The target was RidA, a bacterial enamine deaminase, and the binder was a 122-residue nanobody. The binding site spanned helices, loops and strands of RidA, including the end of its chain. All structures and binding effects described here were computed and remain to be confirmed by experiment.

Target sequence: MYLAGVGAEDENAPQGTIRHLGNPYQQCKYAYDKMKRHLAKHGGTLADVVKQVVYVTDVRYQADVAKCRREEYGEGGPIPANTFLVISGLAIPGMLLEIDVTAVVSK

Starting nanobody sequence: QVQLAESGGGLVQAGGSLRLSCAASGRTDSLRGMGWFRQAPGKERDFVAGIFIGNGRPYYADSVKGRFTITRDNYKNTLYLQMDSLKPEDTAVYYCKGSVFNADTYSIKHVWGQGTLVTVSS

A model of the two together, with the target as the first chain:
């Protein structure tokens, strides 16, 4: 299962609306919340994630994203392969990060 | 090589409670997650609840949220599902699932128990 471009796009608002404008930590927490709900629909959890690619629009967001990720995966446990990239921009104004996810879920 | 064995199923009246157990044995240090699935007659197997071993954080399907509680005893390598306020629609065979991560191949292997029947009478 592949989840491309999981970011802070608001599920309950018109297309292109971003939650938590200006707040990379909260955008990250909301992105993980959506990711976990999508995994659950396919009988999966974060335990089934094998790789992530994290895109941020500014290197200064790294600390907030790292805090968010540590909270979601826990301290000291095994974590998926992770690539972290700083890019010039994302397609939706106000989006500060996106996460691509590769997971192996149960049928 | 992880083996899972469920227990605790049975017949209970609507509104009642049951506690399921899943004992993990073998190479349990390779587990990243454990969870419960259920399959009612003529239906697909559905996710019930799961736990990520890294932070102990539980997850619940919407249909059981607030009624079921998943916990894990790390010392005994045993997963529990406390089922309260049971309804006839909770009737199913409940399966324990383990997620085993192989860091050398970046792959997940799923292991399943044999299942335990829960029947909720009205």
């Amino acid at each position: 299962m592949y989840l491309a471009g999981v970011g802070a796009e608001d599920e309950n608002a018109p297309q292109g609306t971003i939650r938590h404008l200006g707040n990379p930590y909260q955008q990250c927490k909301y992105a993980y919340d959506k990711m976990k709900r999508h995994l659950a629909k396919h009988g999966g959890t974060l335990a089934d994630v094998v790789k992530q690619v994290v895109y941020v629009t500014d290197v200064r967001y790294q600390a907030d994203v790292a805090k968010c990720r540590r909270e979601e995966y826990g301290e000291g446990g095994p974590i998926p392969a992770n690539t972290f990239l700083v890019i010039s921009g994302l397609a939706i104004p106000g989006m500060l990060l996106e996460i691509d996810v590769t997971a192996v879920v149960s049928k | 090589q992880v083996q899972l064995a469920e227990s605790g199923g049975g017949l209970v009246q609507a509104g009642g409670s049951l506690r399921l157990s899943c004992a993990a044995s073998g190479r349990t240090d390779s587990l990243r997650g454990m969870g419960w699935f259920r399959q009612a007659p003529g239906k697909e197997r559905d996710f019930v609840a799961g736990i990520f071993i890294g932070n102990g954080r539980p997850y619940y399907a919407d249909s059981v949220k607030g009624r079921f509680t998943i916990t894990r005893d790390n010392y005994k390598n045993t997963l529990y599902l406390q089922m309260d306020s049971l309804k006839p629609e909770d009737t199913a065979v409940y399966y324990c699932k383990g997620s085993v991560f192989n860091a050398d191949t970046y792959s997940i292997k799923h292991v399943w128990g044999q299942g335990t029947l829960v029947t909720v009478s009205s």

Residues were numbered sequentially along each chain, not by an antibody scheme. Every swap was made in the nanobody, and each design was compared with the template, the best design up to that point.

Design 1 carried I108Y in CDR3, and the predicted effect was strongly negative. I108 had rested against target D48, V50 and V104, whereas the variant could not be placed reliably. A tyrosine ring may have been too large for this mostly nonpolar patch.

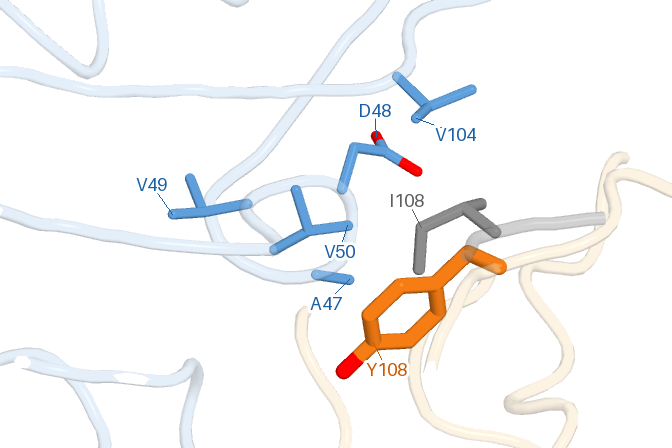
I108Y overlaid on the template's pose near target D48, V50 and V104, with the old side chain gray, the new one orange and target residues blue. The close-ups each come from a single predicted structure, whose polar contacts are dashed; a bond that most other predictions lack is treated as absent in the text.

Design 2 combined R57P, F101L and H110Y and was expected to be a much weaker binder. In the template, R57 of CDR2 formed a salt bridge with target E72, while in CDR3, F101 touched target V50 and H110 hydrogen-bonded to the target's V104 backbone. No dependable pose emerged, and the loss could not be assigned to one swap.

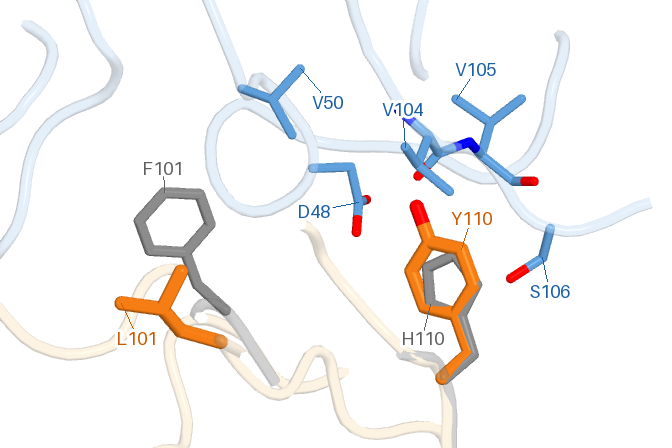
H110Y and F101L overlaid on the template's pose near target V50 and V104 to S106.

R32K in CDR1, design 3, was predicted to impair binding severely. R32 had donated hydrogen bonds to the backbone of target L46 and V49 and lain against A47 and P78. Lysine kept the charge, yet its pose was uncertain, suggesting that arginine's broad guanidinium group, which can bridge several carbonyls, mattered more than charge alone.

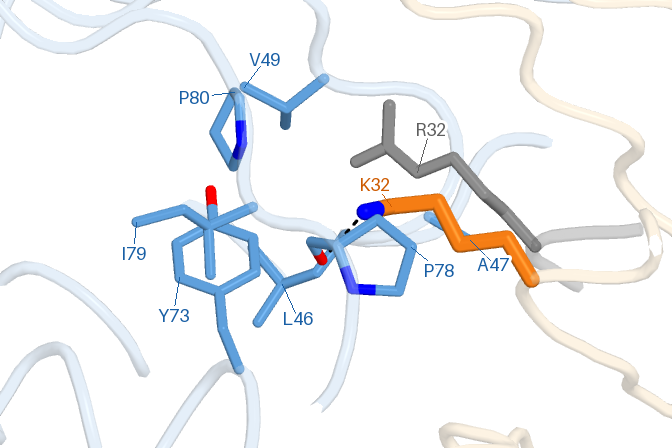
R32K beside target L46, A47, V49 and P78.

With R32L, N55S and S99Y in design 4, the modelled interface deteriorated sharply. Besides R32, the swaps replaced N55 of CDR2, which had bonded to the backbone of target E71 and E72, and S99 of CDR3, which had bonded to target D48. Disrupting these polar links together plausibly explained the lack of a settled pose.

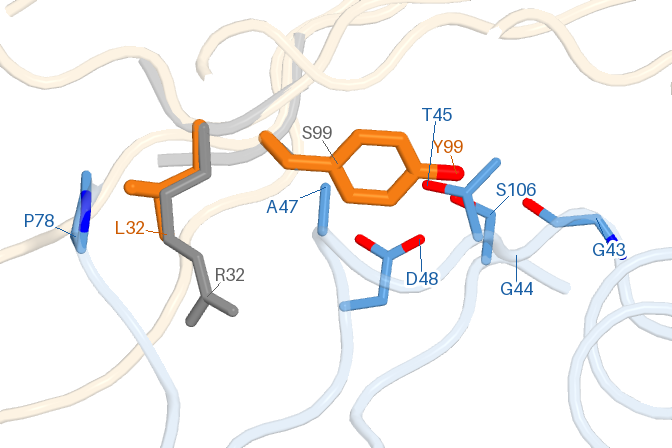
R32L and S99Y overlaid on the template's pose near target A47, D48 and P78.

Design 5 paired Y59M with S99G, and the predicted effect was again strongly negative. The CDR2 ring that had covered target K36 and T45 became a flexible chain, and the hydroxyl serving target D48 disappeared. Either loss could have left the complex poorly defined.

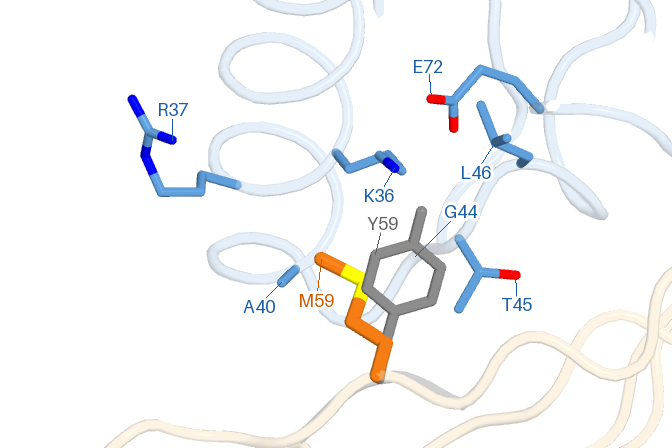
Y59M overlaid on the template's pose near target K36 and T45.

G54R in CDR2 made design 6, which was expected to be a weaker binder. G54 had only grazed target Y73, G74 and E75, so the old contacts did not explain why the variant found no reliable pose. A long, charged side chain may have fitted poorly there.

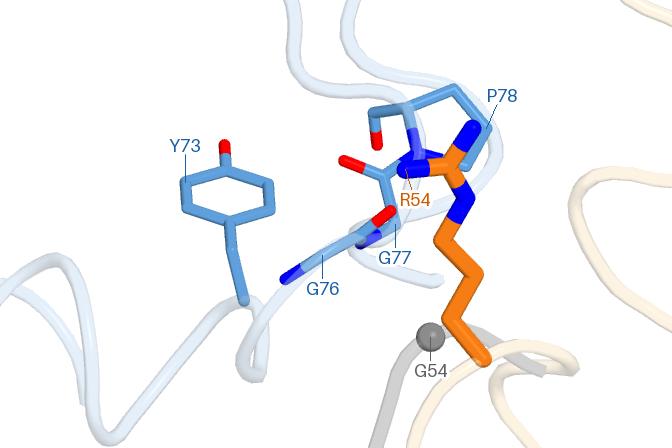
G54R overlaid on the template's pose near target Y73, G76, G77 and P78.

In design 7, R57K, Y106E and I108L were predicted to impair binding greatly. They altered the partner of target E72, replaced a CDR3 ring lying on target A81 with an acid, and reshaped the side chain facing target V50 and V104. The pose was unresolved, as was each swap's share of the loss.

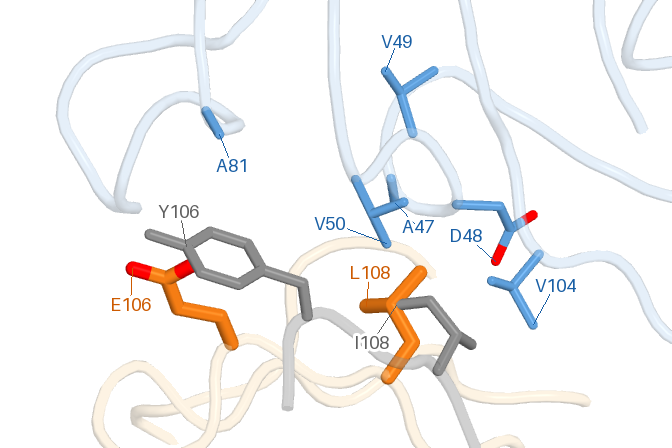
I108L and Y106E near target D48, V50, A81 and V104.

G33N in CDR1, design 8, had a large negative predicted effect. G33 had made only glancing contact with target A47, and the variant had no trustworthy pose. Glycine may have been needed for lack of room, or to shape the loop carrying the binder's R32.

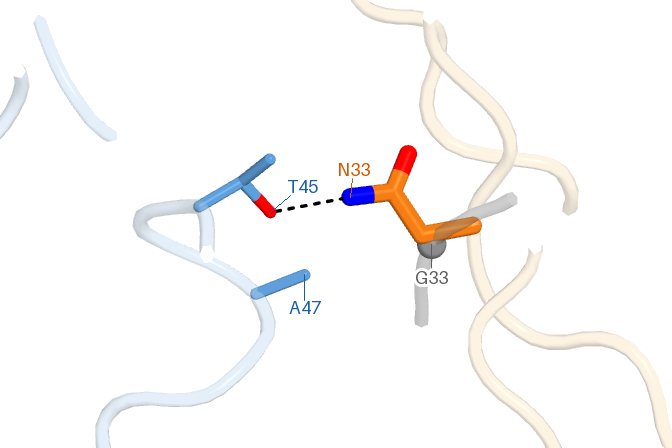
G33N beside target T45 and A47.

Design 9 contained R32L, F52R and N55Q, and its modelled interface deteriorated markedly. Leucine could not make R32's hydrogen bonds, glutamine lengthened the side chain at 55, and a charge replaced the CDR2 ring that had rested on target L46, A47 and Y73. Any of these could have accounted for the uncertain placement.

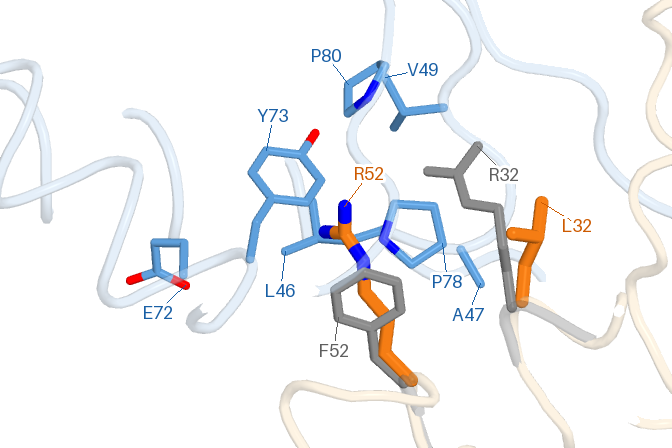
F52R and R32L overlaid on the template's pose near target L46, A47, V49 and Y73.

F52M and K97R, in design 10, were predicted to improve binding. M52 kept the contacts with target L46, A47 and Y73 and also reached P78, as a flexible nonpolar chain might. In CDR3, R97 preserved the salt bridge with target D48 and added hydrogen bonds to the backbone of G43 and S106. Framework F37 and R45 now met target K107, although the binder's R57 lost its salt bridge with target E72. The swaps were not tested separately, and both entered the template.

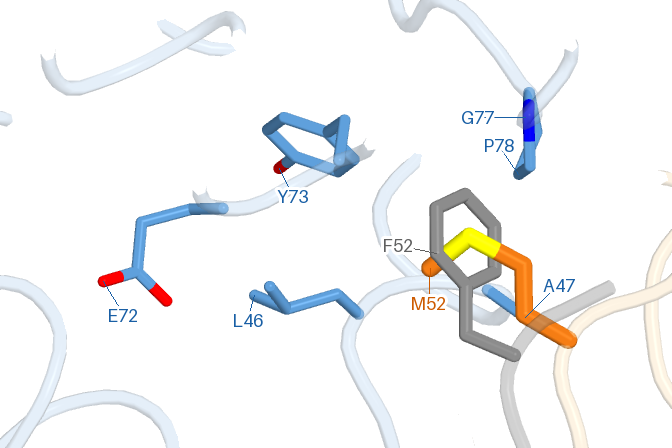
F52M beside target L46, A47, Y73 and P78.

Design 11 introduced G54F and Y59R and was expected to be a far weaker binder. G54 had brushed target G76, and Y59 had lain on target K36 and T45. With no firm pose, added bulk at 54 and a positive charge near target K36 were only possible explanations.

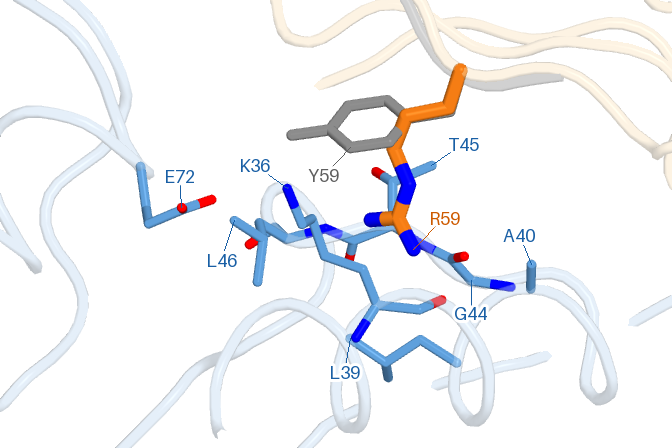
Y59R overlaid on the template's pose near target K36, A40 and T45.

For Y59F, design 12, the predicted effect was positive. The ring kept target K36 and exchanged T45 for R37 and A40, suggesting that without its hydroxyl it settled better on the nonpolar parts of this helix. Framework E44 gained a salt bridge with target K107, while the binder's R32 no longer lay against target P78. This design became the template.

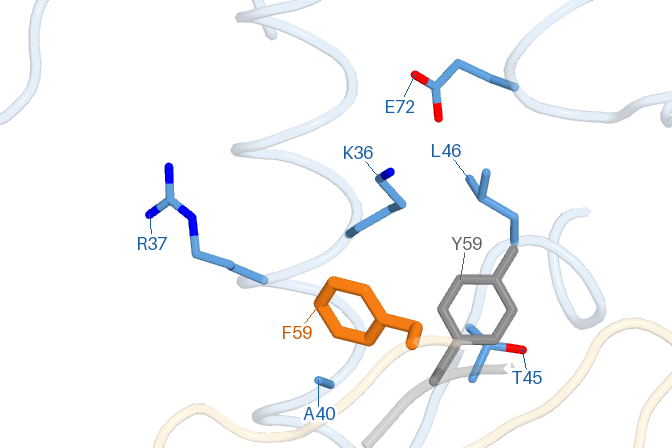
Y59F beside target K36, R37, A40 and T45.

H110P, design 13, was predicted to impair binding substantially. H110 had by then hydrogen-bonded to target D48 and S106 and lain along V104 to S106. Proline, which has no donor, retained only a touch on S106. The binder's F37 and R45 also lost target K107, and R97 lost its bond to target S106. New bonds from the binder's Y106 to the backbone of target I79 and A81 evidently did not compensate.

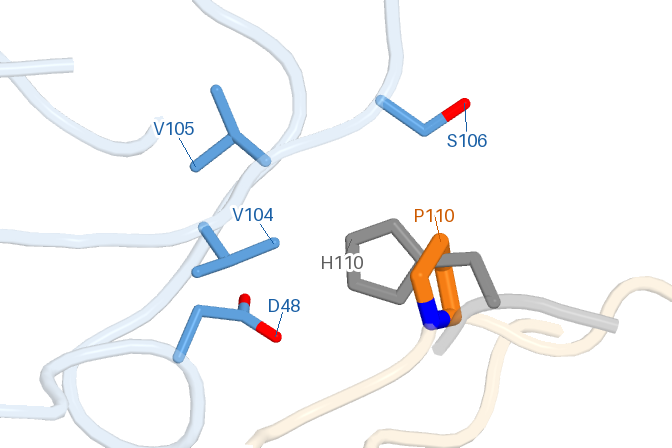
H110P beside target D48, V104, V105 and S106.

Design 14 brought together R32V, S99K and I108V, and the modelled interface deteriorated badly. Valine could not replace R32's bonds to the backbone of target V49 and P78, lysine was much longer than the serine bonded to target D48, and the side chain facing target V50 and V104 shrank. No clear pose was obtained, and the effects could not be separated.

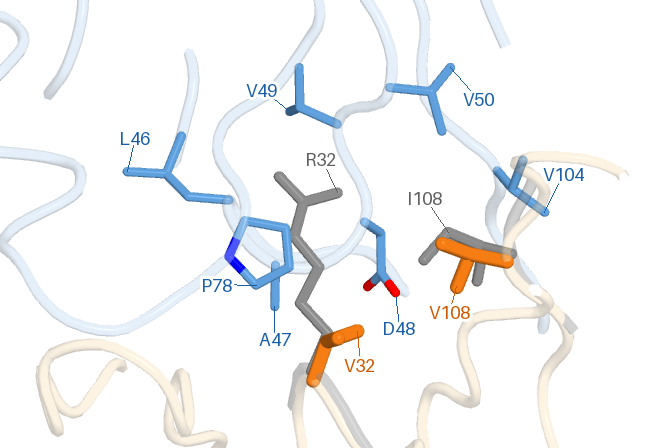
I108V and R32V overlaid on the template's pose near target A47, V49, V50 and V104.

Y106S with H110F, design 15, was expected to give a much weaker binder. Serine removed the ring resting on target A81, and phenylalanine lacked histidine's means of bonding to target D48 and S106. Either change may have contributed to the ill-defined pose.

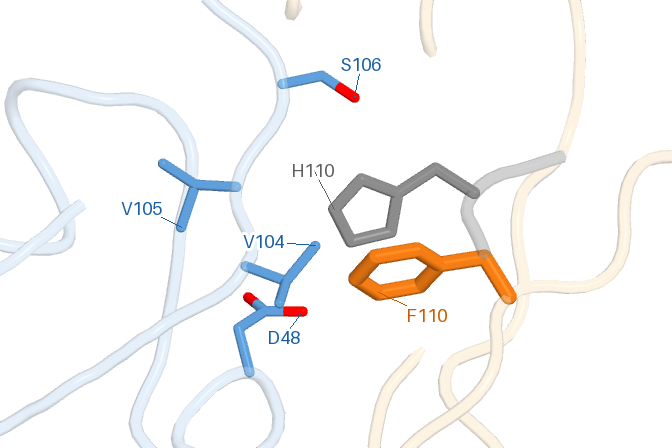
H110F beside target D48 and V104 to S106.

With G50N in CDR2, design 16, the modelled interface improved. Glycine had made no consistent contact, whereas asparagine reached target T45, probably filling a gap beside this small polar residue. Although the binder's F37 lost contact with target K107, the swap was carried forward.

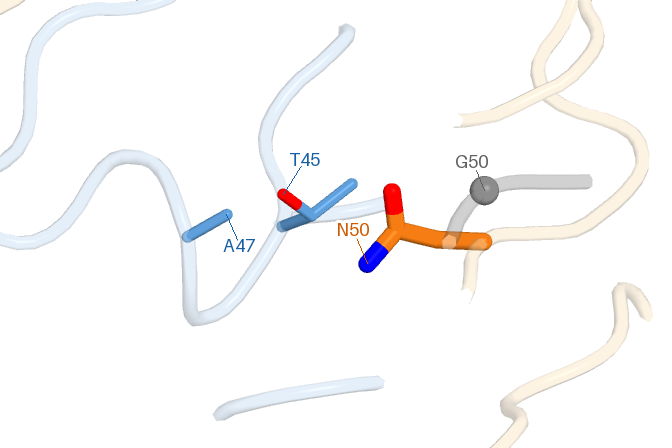
G50N beside target T45 and A47.

Design 17 combined G54P, S107T and I108V and was expected to be a stronger binder. P54 rested on target G77, where glycine had only skimmed the loop, and may have stiffened CDR2. In CDR3, T107 remained at the fringe of target V50, like serine before it. V108 touched target D48, V50 and V104, whereas I108 in this template had missed V50. The binder's R32 traded a backbone bond to target P78 for one to A47 and lost contact with I79. No single swap could be credited, and all three joined the template.

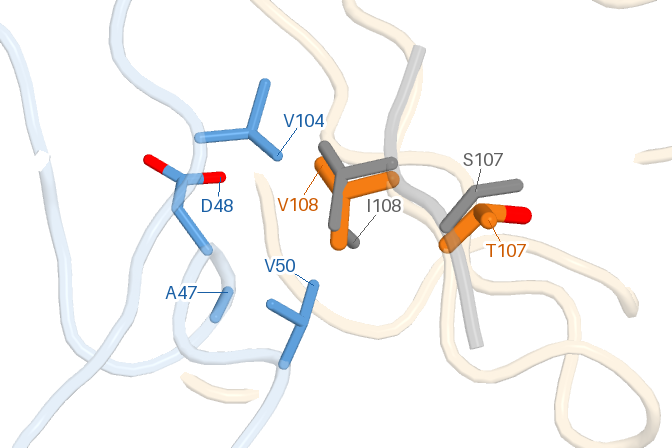
I108V and S107T near target D48, V50 and V104.

The predicted effect of N50T and R57F, design 18, was strongly negative. T50 still touched target T45. R57 had sat near the like-charged target K29, bonded to the E71 backbone and lain against E72, whereas F57 engaged only E71, by packing and a main-chain hydrogen bond. The binder's F101 gained target V50, but R32 lost its bond to target A47, and F37 and R45 lost target G43 and K107. The local changes alone did not clearly explain so large a decline.

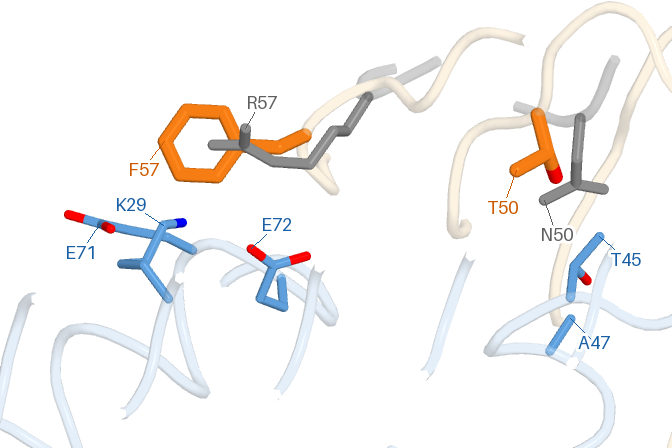
R57F and N50T near target K29, T45, E71 and E72.

R32V, F59D and H110R, in design 19, were predicted to impair binding severely. The nanobody shifted position. V32 had no lasting contact where arginine had bonded to target A47 and V49, and D59 only grazed target K36. R110 left target D48 and V104 to S106 for a faint contact with P78. The binder's E44 and R45 also lost target K107, and R57 lost its bond to target E71.

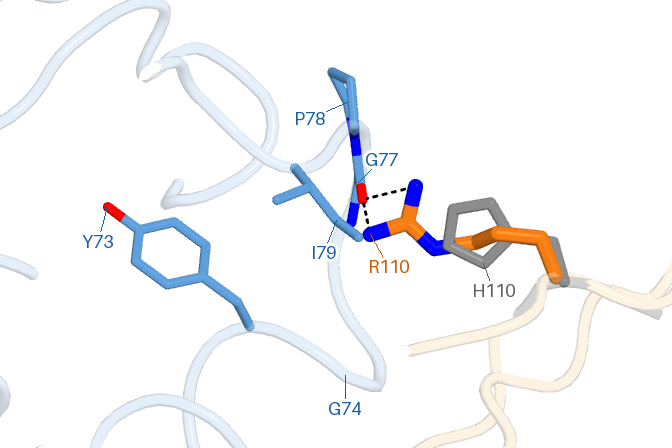
H110R, with the old binder overlaid on the new pose, near target Y73, G74 and G77 to I79.

Design 17 was the best overall, carrying G50N, F52M, G54P, Y59F, K97R, S107T and I108V. Its interface was modelled with confidence, and it was expected to bind far more strongly than the starting nanobody.

Final sequence: QVQLAESGGGLVQAGGSLRLSCAASGRTDSLRGMGWFRQAPGKERDFVANIMIPNGRPFYADSVKGRFTITRDNYKNTLYLQMDSLKPEDTAVYYCRGSVFNADTYTVKHVWGQGTLVTVSS

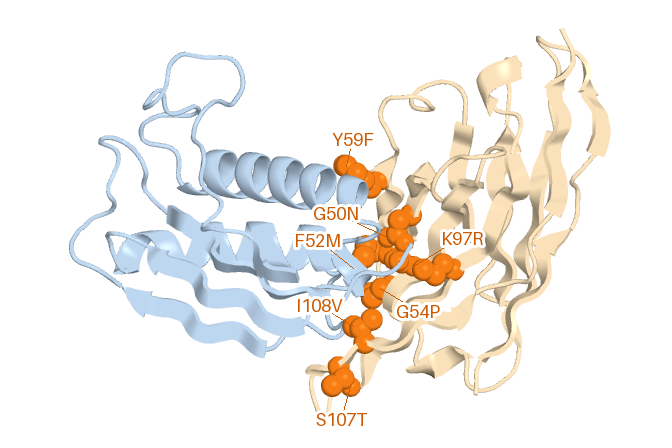
The final complex, with the target pale blue, the binder pale orange and side chains differing from the start as orange spheres.

Overall, the predictions favored hydrogen-bond donors around target A47 to V49. The binder's R32 engaged the backbone there, while R97, S99 and H110 surrounded target D48, with R97 and H110 also reaching S106. Around this polar center, they favored phenylalanine at binder position 59 against target K36 and R37, and asparagine at 50 against target T45. Methionine at 52 on target L46, A47 and Y73, proline at 54 on target G77 and valine at 108 on target V50 and V104 also featured, though each, like R97, was supported only in combination. At the edges, the binder's N55 and R57 held the target's E71 backbone, and framework E44, R45 and W112 met target K107.

The predictions most directly disfavored lysine at binder position 32, asparagine at 33, arginine at 54, tyrosine at 108 and proline at 110. Every design that replaced R32, R57, S99 or H110 was also expected to bind much more weakly, although most of those carried other swaps too.